The target was bis(5'-nucleosyl)-tetraphosphatase [asymmetrical].

Target sequence: MSYDEVSAGAVVFYEGDGVEYLLLLYPAGHWDFPKGNVEPGESPEEAALREIKEETGIEAELIPGFREEVEYWYVKAGRRVRKKVIYFLARAPTKEVKLSWEHKGYAWLPYGQALARATYQTTKQVLAKAHKKLAELQRR

Starting nanobody, numbered sequentially along its chain: QLQLVESGGGLVQAGGSMRLSCAASRNWGGYKVGWHRQAPGKQRELVAKIDGLDTYYADSVKGRFTISRDNTKNTVYLQMNSLKVEDTAVYYCAAPKYGVWTAYWGQGTQVTVSS

Computed backbone of the complex, before any changes:
């Protein structure tokens, strides 16, 4: 099975007194995770980290054992485009955001507020899985 | 160092069409380019973006502007149809710098739409 486009991104979190998640306000008006197309010669992990740094300035660290894929398609110029987005889980060492030209804003939010803020149901589902994964890791 | 050069601007009557070009000095391997505009006294705004097959258009230009790319020429185009006086602005293209949040920006090209 092949896809016309593959993007990668991550649920980015910061550990302060509690865990906060990063959401970006896209030009189209929706709130979602940092993500972008995987470039030739690049792994999805590399693309996710690159896009986080390009979109926010954050040098994040991927958490092993989390990979969630969302698949959908849309019509462009009369043709069906099949797209996959691969989401990882990434620790931010700072809440400082240097926002790129691509986005209108950002927010760091605890889980419940982040869940409410996320625009799409698929974003909410990925966030919930990331939150569960972090809770499991913190119980070690 | 990558250089982006916009061209194709000028004077056009309302209702007319114009095509802007954003040429890169070298093949930079990236597929993401944004067209922005800045009218006098206003903040620069994103009007169109291409990222691989994905495109975005601001509501103010949707249906009238089309962004496209010719990879063989390292050039991204903005086709502007049904132009309005409010489209008058300096138009800039931007591309991300690999691995950082800052971007390459062109010098801009003036588009003036007369009534």
């Amino acid at each position: 099975m092949s896809y016309d486009e593959v993007s990668a991104g991550a649920v980015v979190f910061y550990e302060g007194d509690g865990v906060e998640y990063l959401l970006l306000l896209y030009p189209a008006g929706h709130w979602d995770f940092p993500k972008g197309n995987v470039e030739p010669g690049e792994s999805p992990e590399e693309a996710a980290l690159r896009e986080i740094k390009e979109e926010t300035g954050i040098e994040a660290e991927l958490i092993p054992g989390f990979r969630e894929e969302v698949e959908y398609w849309y019509v462009k110029a009369g043709r069906r485009v099949r797209k996959k987005v691969i989401y990882f889980l990434a620790r931010a060492p700072t809440k400082e955001v240097k926002l790129s030209w691509e986005h209108k804003g950002y927010a760091w939010l605890p889980y419940g507020q982040a869940l409410a803020r996320a625009t799409y149901q698929t974003t909410k589902q990925v966030l919930a899985k990331a939150h569960k994964k972090l809770a499991e890791l913190q119980r070690r | 160092q990558l250089q982006l050069v916009e061209s194709g601007g000028g004077l056009v009557q309302a209702g007319g069409s114009m095509r802007l070009s954003c040429a890169a000095s070298r093949n930079w391997g990236g597929y993401k380019v944004g067209w922005h505009r800045q009218a006098p006294g206003k903040q620069r705004e994103l009007v169109a973006k291409i990222d691989g097959l994905d495109t975005y258009y601001a509501d103010s230009v949707k249906g009238r502007f089309t962004i496209s790319r010719d990879n063989t020429k390292n050039t991204v185009y903005l086709q502007m149809n049904s132009l309005k006086v409010e489209d008058t602005a300096v138009y800039y293209c931007a591309a991300p710098k690999y691995g950082v949040w800052t971007a390459y920006w062109g010098q801009g090209t003036q588009v003036t739409v007369s009534s």

Every structure here was predicted, and every verdict on binding was computed from those models rather than measured.

## W101T

Replacing the binder's CDR3 tryptophan, W101T, improved predicted binding over the starting design. The indole had rested against target G57 and K98. Threonine hydrogen-bonded to the backbone of target K53 and G57, where a helix gives way to a loop, and packed against E54, K98 and S100. A compact side chain probably settled more closely into this spot than the large ring could. This mutant became the reference.

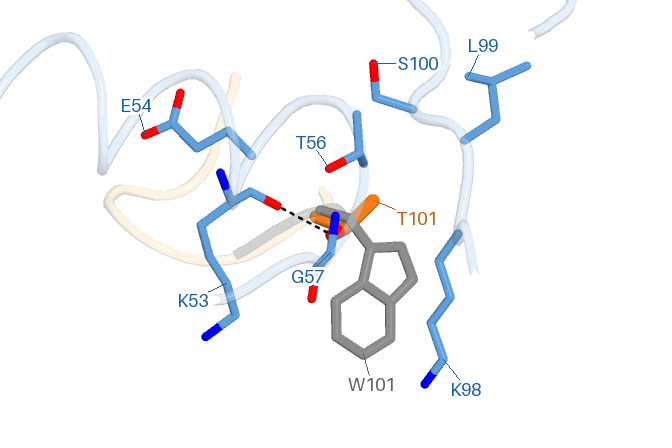
W101T, with the old side chain in gray, the new one in orange and target residues, including K53, G57, K98 and S100, in blue. Throughout, dashed lines are the polar contacts of just the one model drawn; the text follows the consensus of the predictions, so the two can differ.

## G99L

With G99L, also in CDR3, the modelled interaction got much weaker. The glycine's backbone had hydrogen-bonded to E54 on the target helix. The mutant could not be placed on the target with confidence, and the old contact alone does not explain why leucine fared so badly in this version of the loop. The reference was kept.

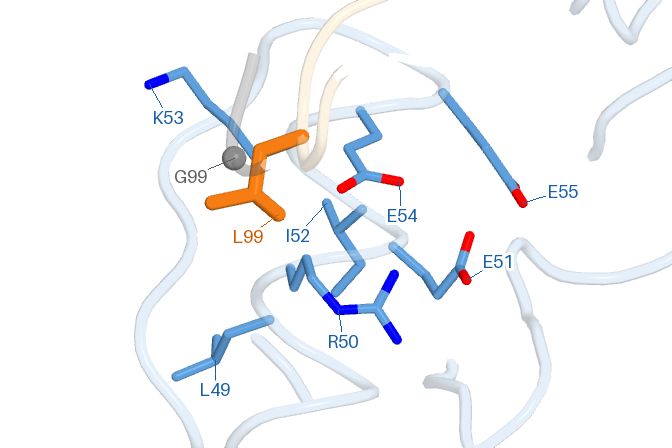
G99L laid onto the reference pose, beside target residues L49 through E55.

## L53W/D54E

The CDR2 pair L53W/D54E left predicted binding essentially unchanged. Tryptophan preserved leucine's backbone hydrogen bonds to target E5 and K76 and its packing against E5 and V81, and also reached R79. Glutamate, like aspartate, formed a salt bridge with target K83 and sat near the negative E5, but it only leaned on Y74 where aspartate had made a hydrogen bond. Either both replacements were neutral or their effects cancelled, and neither was carried forward.

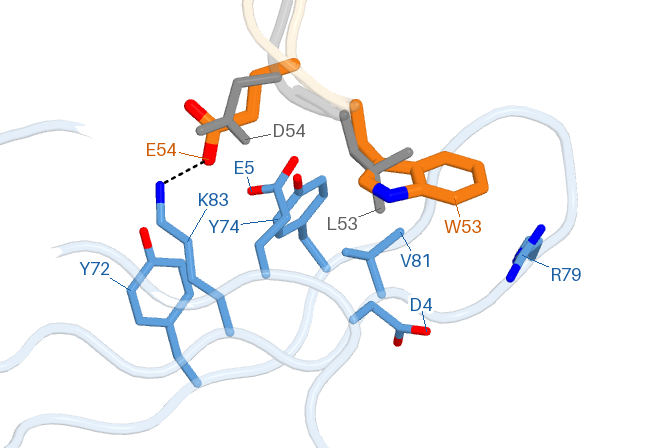
L53W/D54E among target E5, Y74, R79, V81 and K83.

## G34E/Y98W

G34E/Y98W, spanning CDR1 and CDR3, was a far poorer predicted binder and was dropped. Binder G34 had just grazed target W101, while binder Y98 had lain against target R50 and hydrogen-bonded to E42. No reliable pose emerged for the mutant. Glutamate may have pushed a charge against the target's indole, and tryptophan lacks tyrosine's hydroxyl, but the two effects could not be separated.

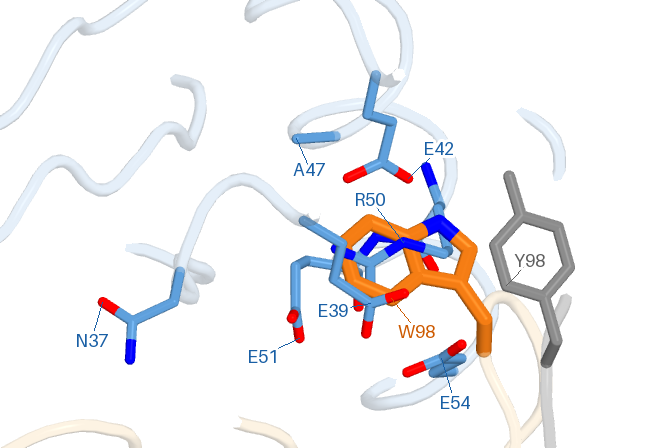
Y98W laid onto the reference pose, near target E42, R50 and E54.

## D51L

Predicted binding fell sharply with D51L in CDR2, so the aspartate stayed. It had hydrogen-bonded to N37, on a target strand, and without it the binder's placement became uncertain. Leucine has a similar branched shape but nothing on its side chain to accept a hydrogen bond, which suggests that the asparagine's amide needed a polar partner.

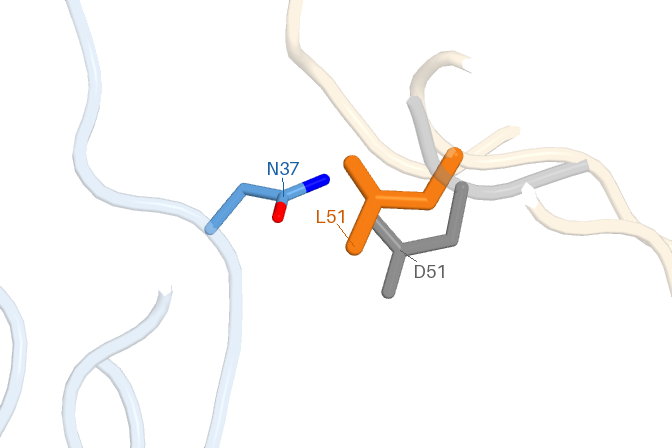
D51L laid onto the reference pose, next to target N37.

## Y56V

Y56V, further along CDR2, made the modelled interaction much weaker and was discarded. The tyrosine had covered P27 and A28 in a target loop, whereas the valine mutant gave no convincing complex. Aromatic faces pack well against proline rings, and valine was probably too short to offer a comparable surface.

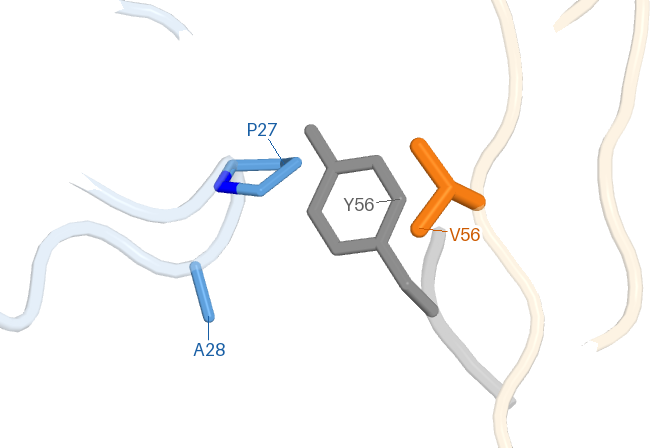
Y56V with target P27 and A28.

## D54Y/Y98W

Combining D54Y in CDR2 with Y98W in CDR3 greatly reduced predicted binding, and the reference stood. Binder D54 had paired with target K83 and hydrogen-bonded to Y74, while binder Y98 had engaged target E42 and R50. The new pose was too doubtful to interpret. Losing the charge opposite K83 is a plausible cause, though Y98W could equally have been responsible.

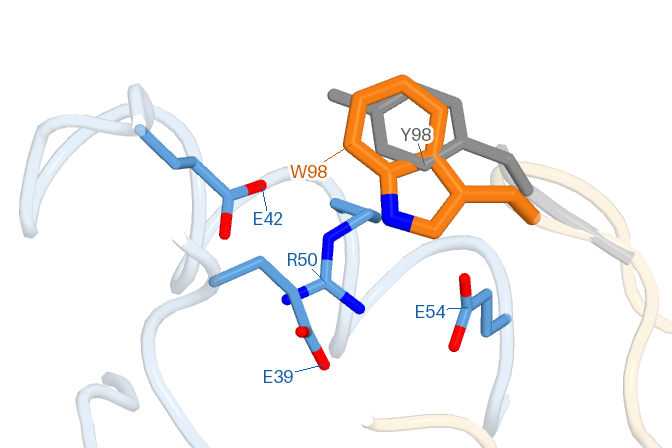
Y98W with target E39, E42, R50 and E54.

## A103W

The CDR3 replacement A103W produced a much poorer predicted binder. Alanine had made only glancing contact with target W101, and the mutant found no dependable binding mode. Light contact need not mean spare room, and a second indole probably crowded the target's own. Alanine was retained.

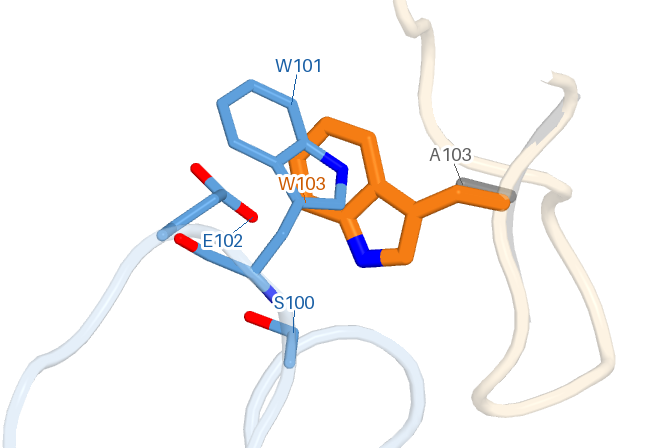
A103W laid onto the reference pose, by target S100, W101 and E102.

## A94G

At the base of CDR3, A94G weakened the modelled interaction severely and was not kept. This alanine had also only brushed target W101, yet the glycine mutant could not be docked with any certainty. So slight a contact hardly explains the loss. The methyl group may have helped shape the surface that received the tryptophan, or glycine may have loosened the start of the loop.

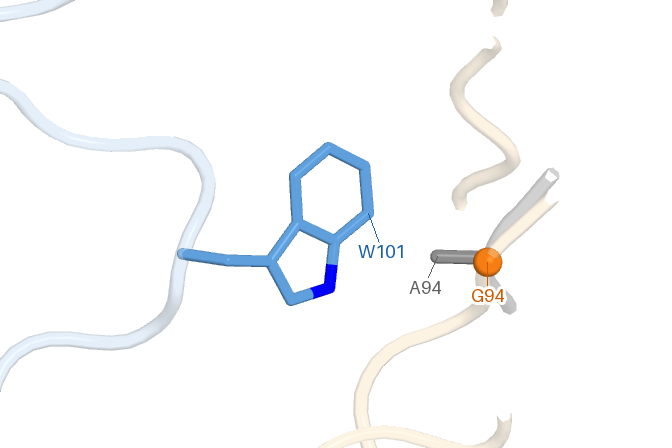
A94G beside target W101.

## G34T/Y98E

For G34T/Y98E, predicted binding was far below that of the reference, and the pair was set aside. No trustworthy contacts replaced those of binder G34 with target W101, or of binder Y98 with target E42 and R50. Glutamate could in principle pair with R50, but it removed the aromatic ring and brought a negative charge toward E42. Threonine, meanwhile, added bulk near the target's tryptophan. Either might have done the damage.

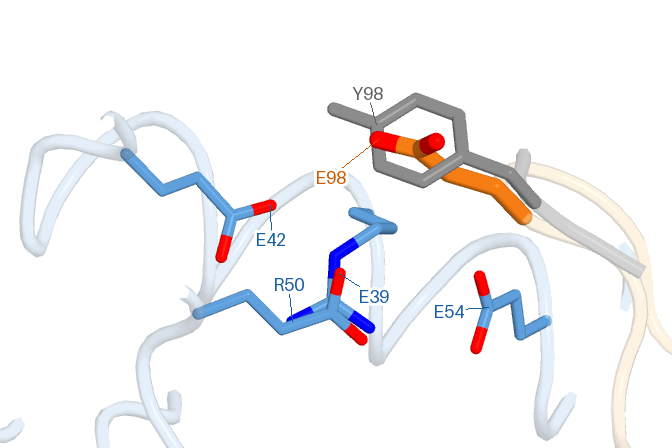
Y98E laid onto the reference pose, near target E39, E42, R50 and E54.

## T102E

With T102E in CDR3, the modelled interaction got stronger. Threonine had made no consistent contact with the target, whereas glutamate formed a salt bridge with target K98. Its extra length and negative charge apparently let it use a loop lysine that the neighbouring binder T101 already touched. The reference now carried W101T/T102E.

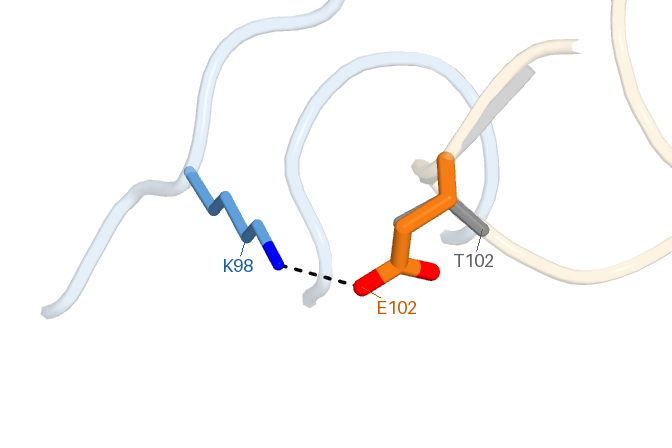
T102E with target K98.

## G52P

G52P in CDR2 was a far poorer predicted binder, and glycine remained. It had lightly touched target E5 and N37, and the proline mutant had no well-defined pose. Proline restricts the backbone and removes its amide hydrogen, so it may have distorted the turn that presented binder D51, L53 and D54 to the target's strands.

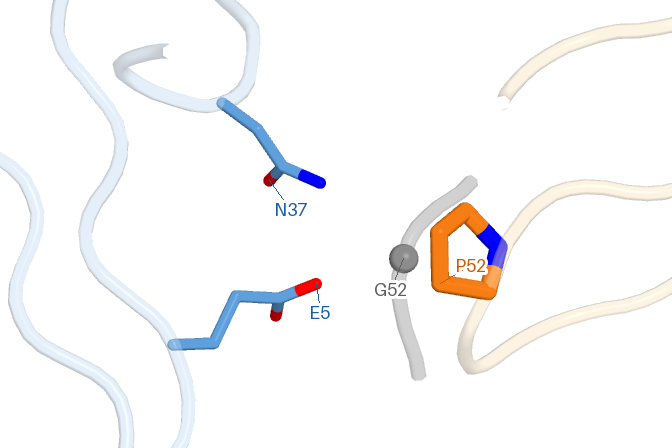
G52P with target E5 and N37.

## L53G

Removing the next CDR2 side chain, L53G, reduced predicted binding, though less drastically. Leucine had packed against target D4, E5 and V81, with backbone hydrogen bonds to E5 and K76. Glycine kept only faint contact with E5 and K76. Since tryptophan had also preserved those bonds, a bulky side chain here probably helped hold the backbone in position. The reference kept its leucine.

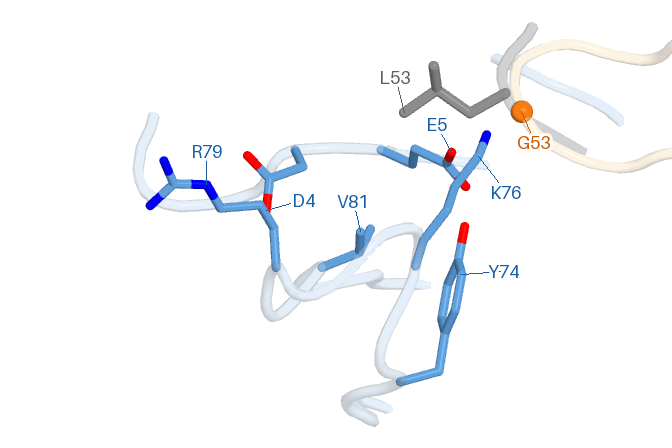
L53G among target D4, E5, K76 and V81.

## K32Y

The modelled interaction became much weaker with K32Y in CDR1, which was rejected. Lysine had made salt bridges with target E51, E55 and E102 while lying against target W101 and E102. The tyrosine mutant could not be positioned reliably. A neutral ring presumably left this acidic cluster without its countercharge, and may also have been too wide for the space.

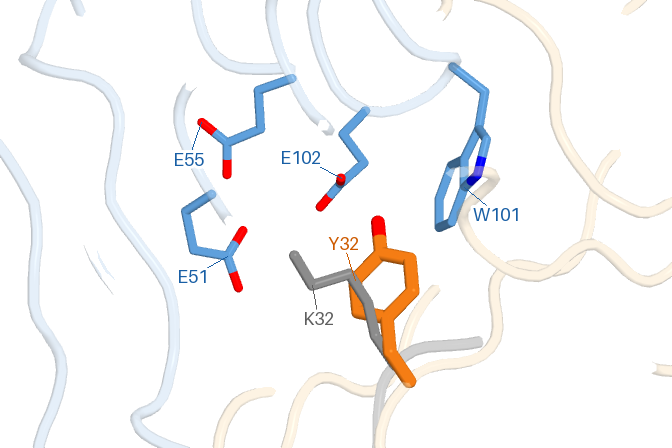
K32Y laid onto the reference pose, with target E51, E55, W101 and E102.

## G99L/T101V

The CDR3 pair G99L/T101V improved predicted binding and was carried into the reference. Leucine kept the backbone hydrogen bond to target E54 and added packing against R50, whose long aliphatic stem can suit a nonpolar neighbour. Valine still lay against target K98 and S100 but gave up threonine's hydrogen bonds to the K53 and G57 backbone. Elsewhere, binder Y98 lost its hydrogen bond to target E42, and binder E102 its salt bridge with target K98.

Better nonpolar packing may have outweighed these losses, although the contacts do not fully account for the gain. G99L alone had been very damaging, so its effect seemed to depend on the rest of the loop, which now included both V101 and E102. Neither replacement in the pair could be credited separately.

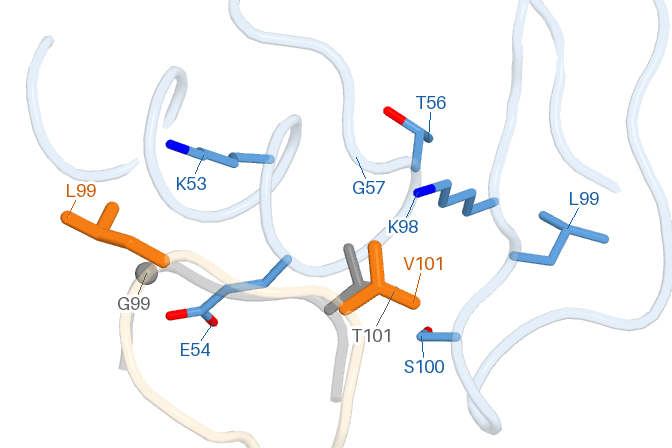
G99L/T101V with target K53, E54, G57, K98 and S100.

## K49M/V101Q

K49M/V101Q, in CDR2 and CDR3, gave a much poorer predicted binder and went no further. Binder K49 had lain against target W101 and formed a salt bridge with target E102, while binder V101 had met target K98 and S100. The mutant's pose was unreliable. Methionine kept lysine's reach without its charge, and glutamine lengthened a side chain where compact ones had done well, so either or both could have contributed.

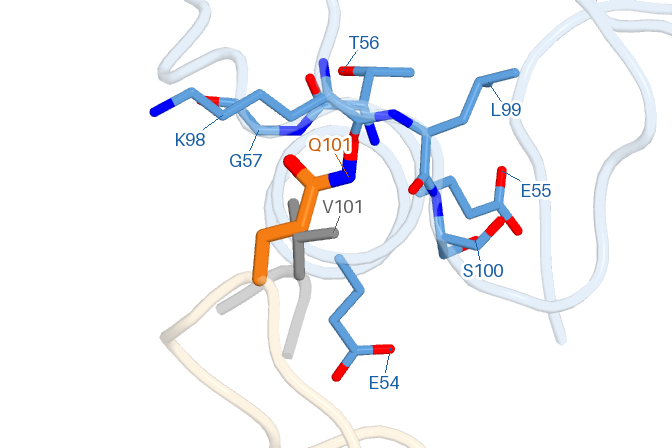
V101Q near target E54, G57, K98 and S100.

## A94M

A94M in CDR3 reduced predicted binding steeply, leaving the reference as it was. The alanine by now packed against target W101, and methionine yielded no credible complex. Taken with A94G, this suggests a closely fitted position, where a methyl group was useful and a long side chain was too much.

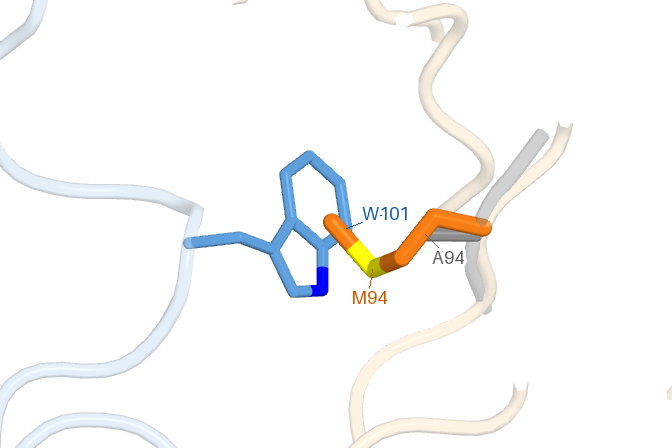
A94M laid onto the reference pose, beside target W101.

## The resulting design

The best design of the series carried G99L/W101V/T102E relative to the start. It was a far better predicted binder than the starting nanobody, although its interface was modelled with only moderate confidence.

Final sequence: QLQLVESGGGLVQAGGSMRLSCAASRNWGGYKVGWHRQAPGKQRELVAKIDGLDTYYADSVKGRFTISRDNTKNTVYLQMNSLKVEDTAVYYCAAPKYLVVEAYWGQGTQVTVSS

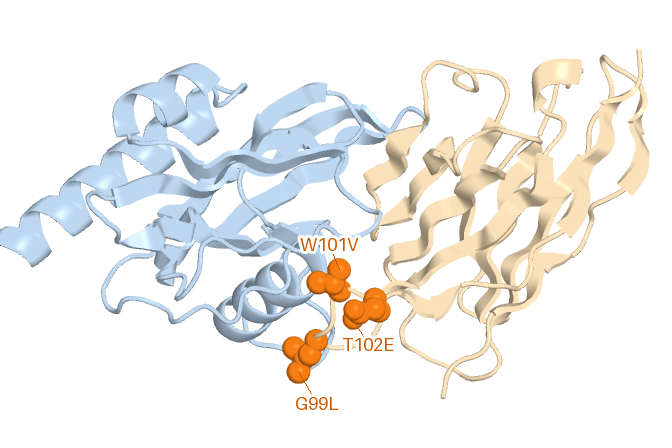
The whole final complex, with the target in pale blue, the binder in pale orange and the G99L/W101V/T102E side chains as orange spheres.

## What the predictions favored

The predictions favored a binder that fitted closely around target W101, using K32, K49 and A94 together with framework H36, L46 and W105. Positive charge suited the acidic patch alongside, where binder K32 met target E51, E55 and E102, and binder K49 also reached that E102. Near the target's tryptophan, alanine was preferred to glycine or methionine at binder position 94, and to tryptophan at 103.

In CDR2, the models favored a hydrogen-bonding side chain at 51 for target N37, glycine over proline at 52, a bulky hydrophobic residue at 53, and an aromatic ring at 56 against target P27 and A28. An acid at binder position 54 paired with target K83, though its importance was never tested alone.

In CDR3, they favored a small, beta-branched residue at 101 against target K98 and S100, and glutamate at 102, even though its salt bridge did not persist. Leucine at binder position 99, against target R50, succeeded only in the loop that also held V101 and E102. Binder G34 and Y98 seemed safest left alone, with the caveat that both were changed only in double mutants. The main things to avoid were removing charges that faced the acidic patch, taking away target N37's polar partner, trimming the packing side chains of CDR2, and adding bulk around target W101.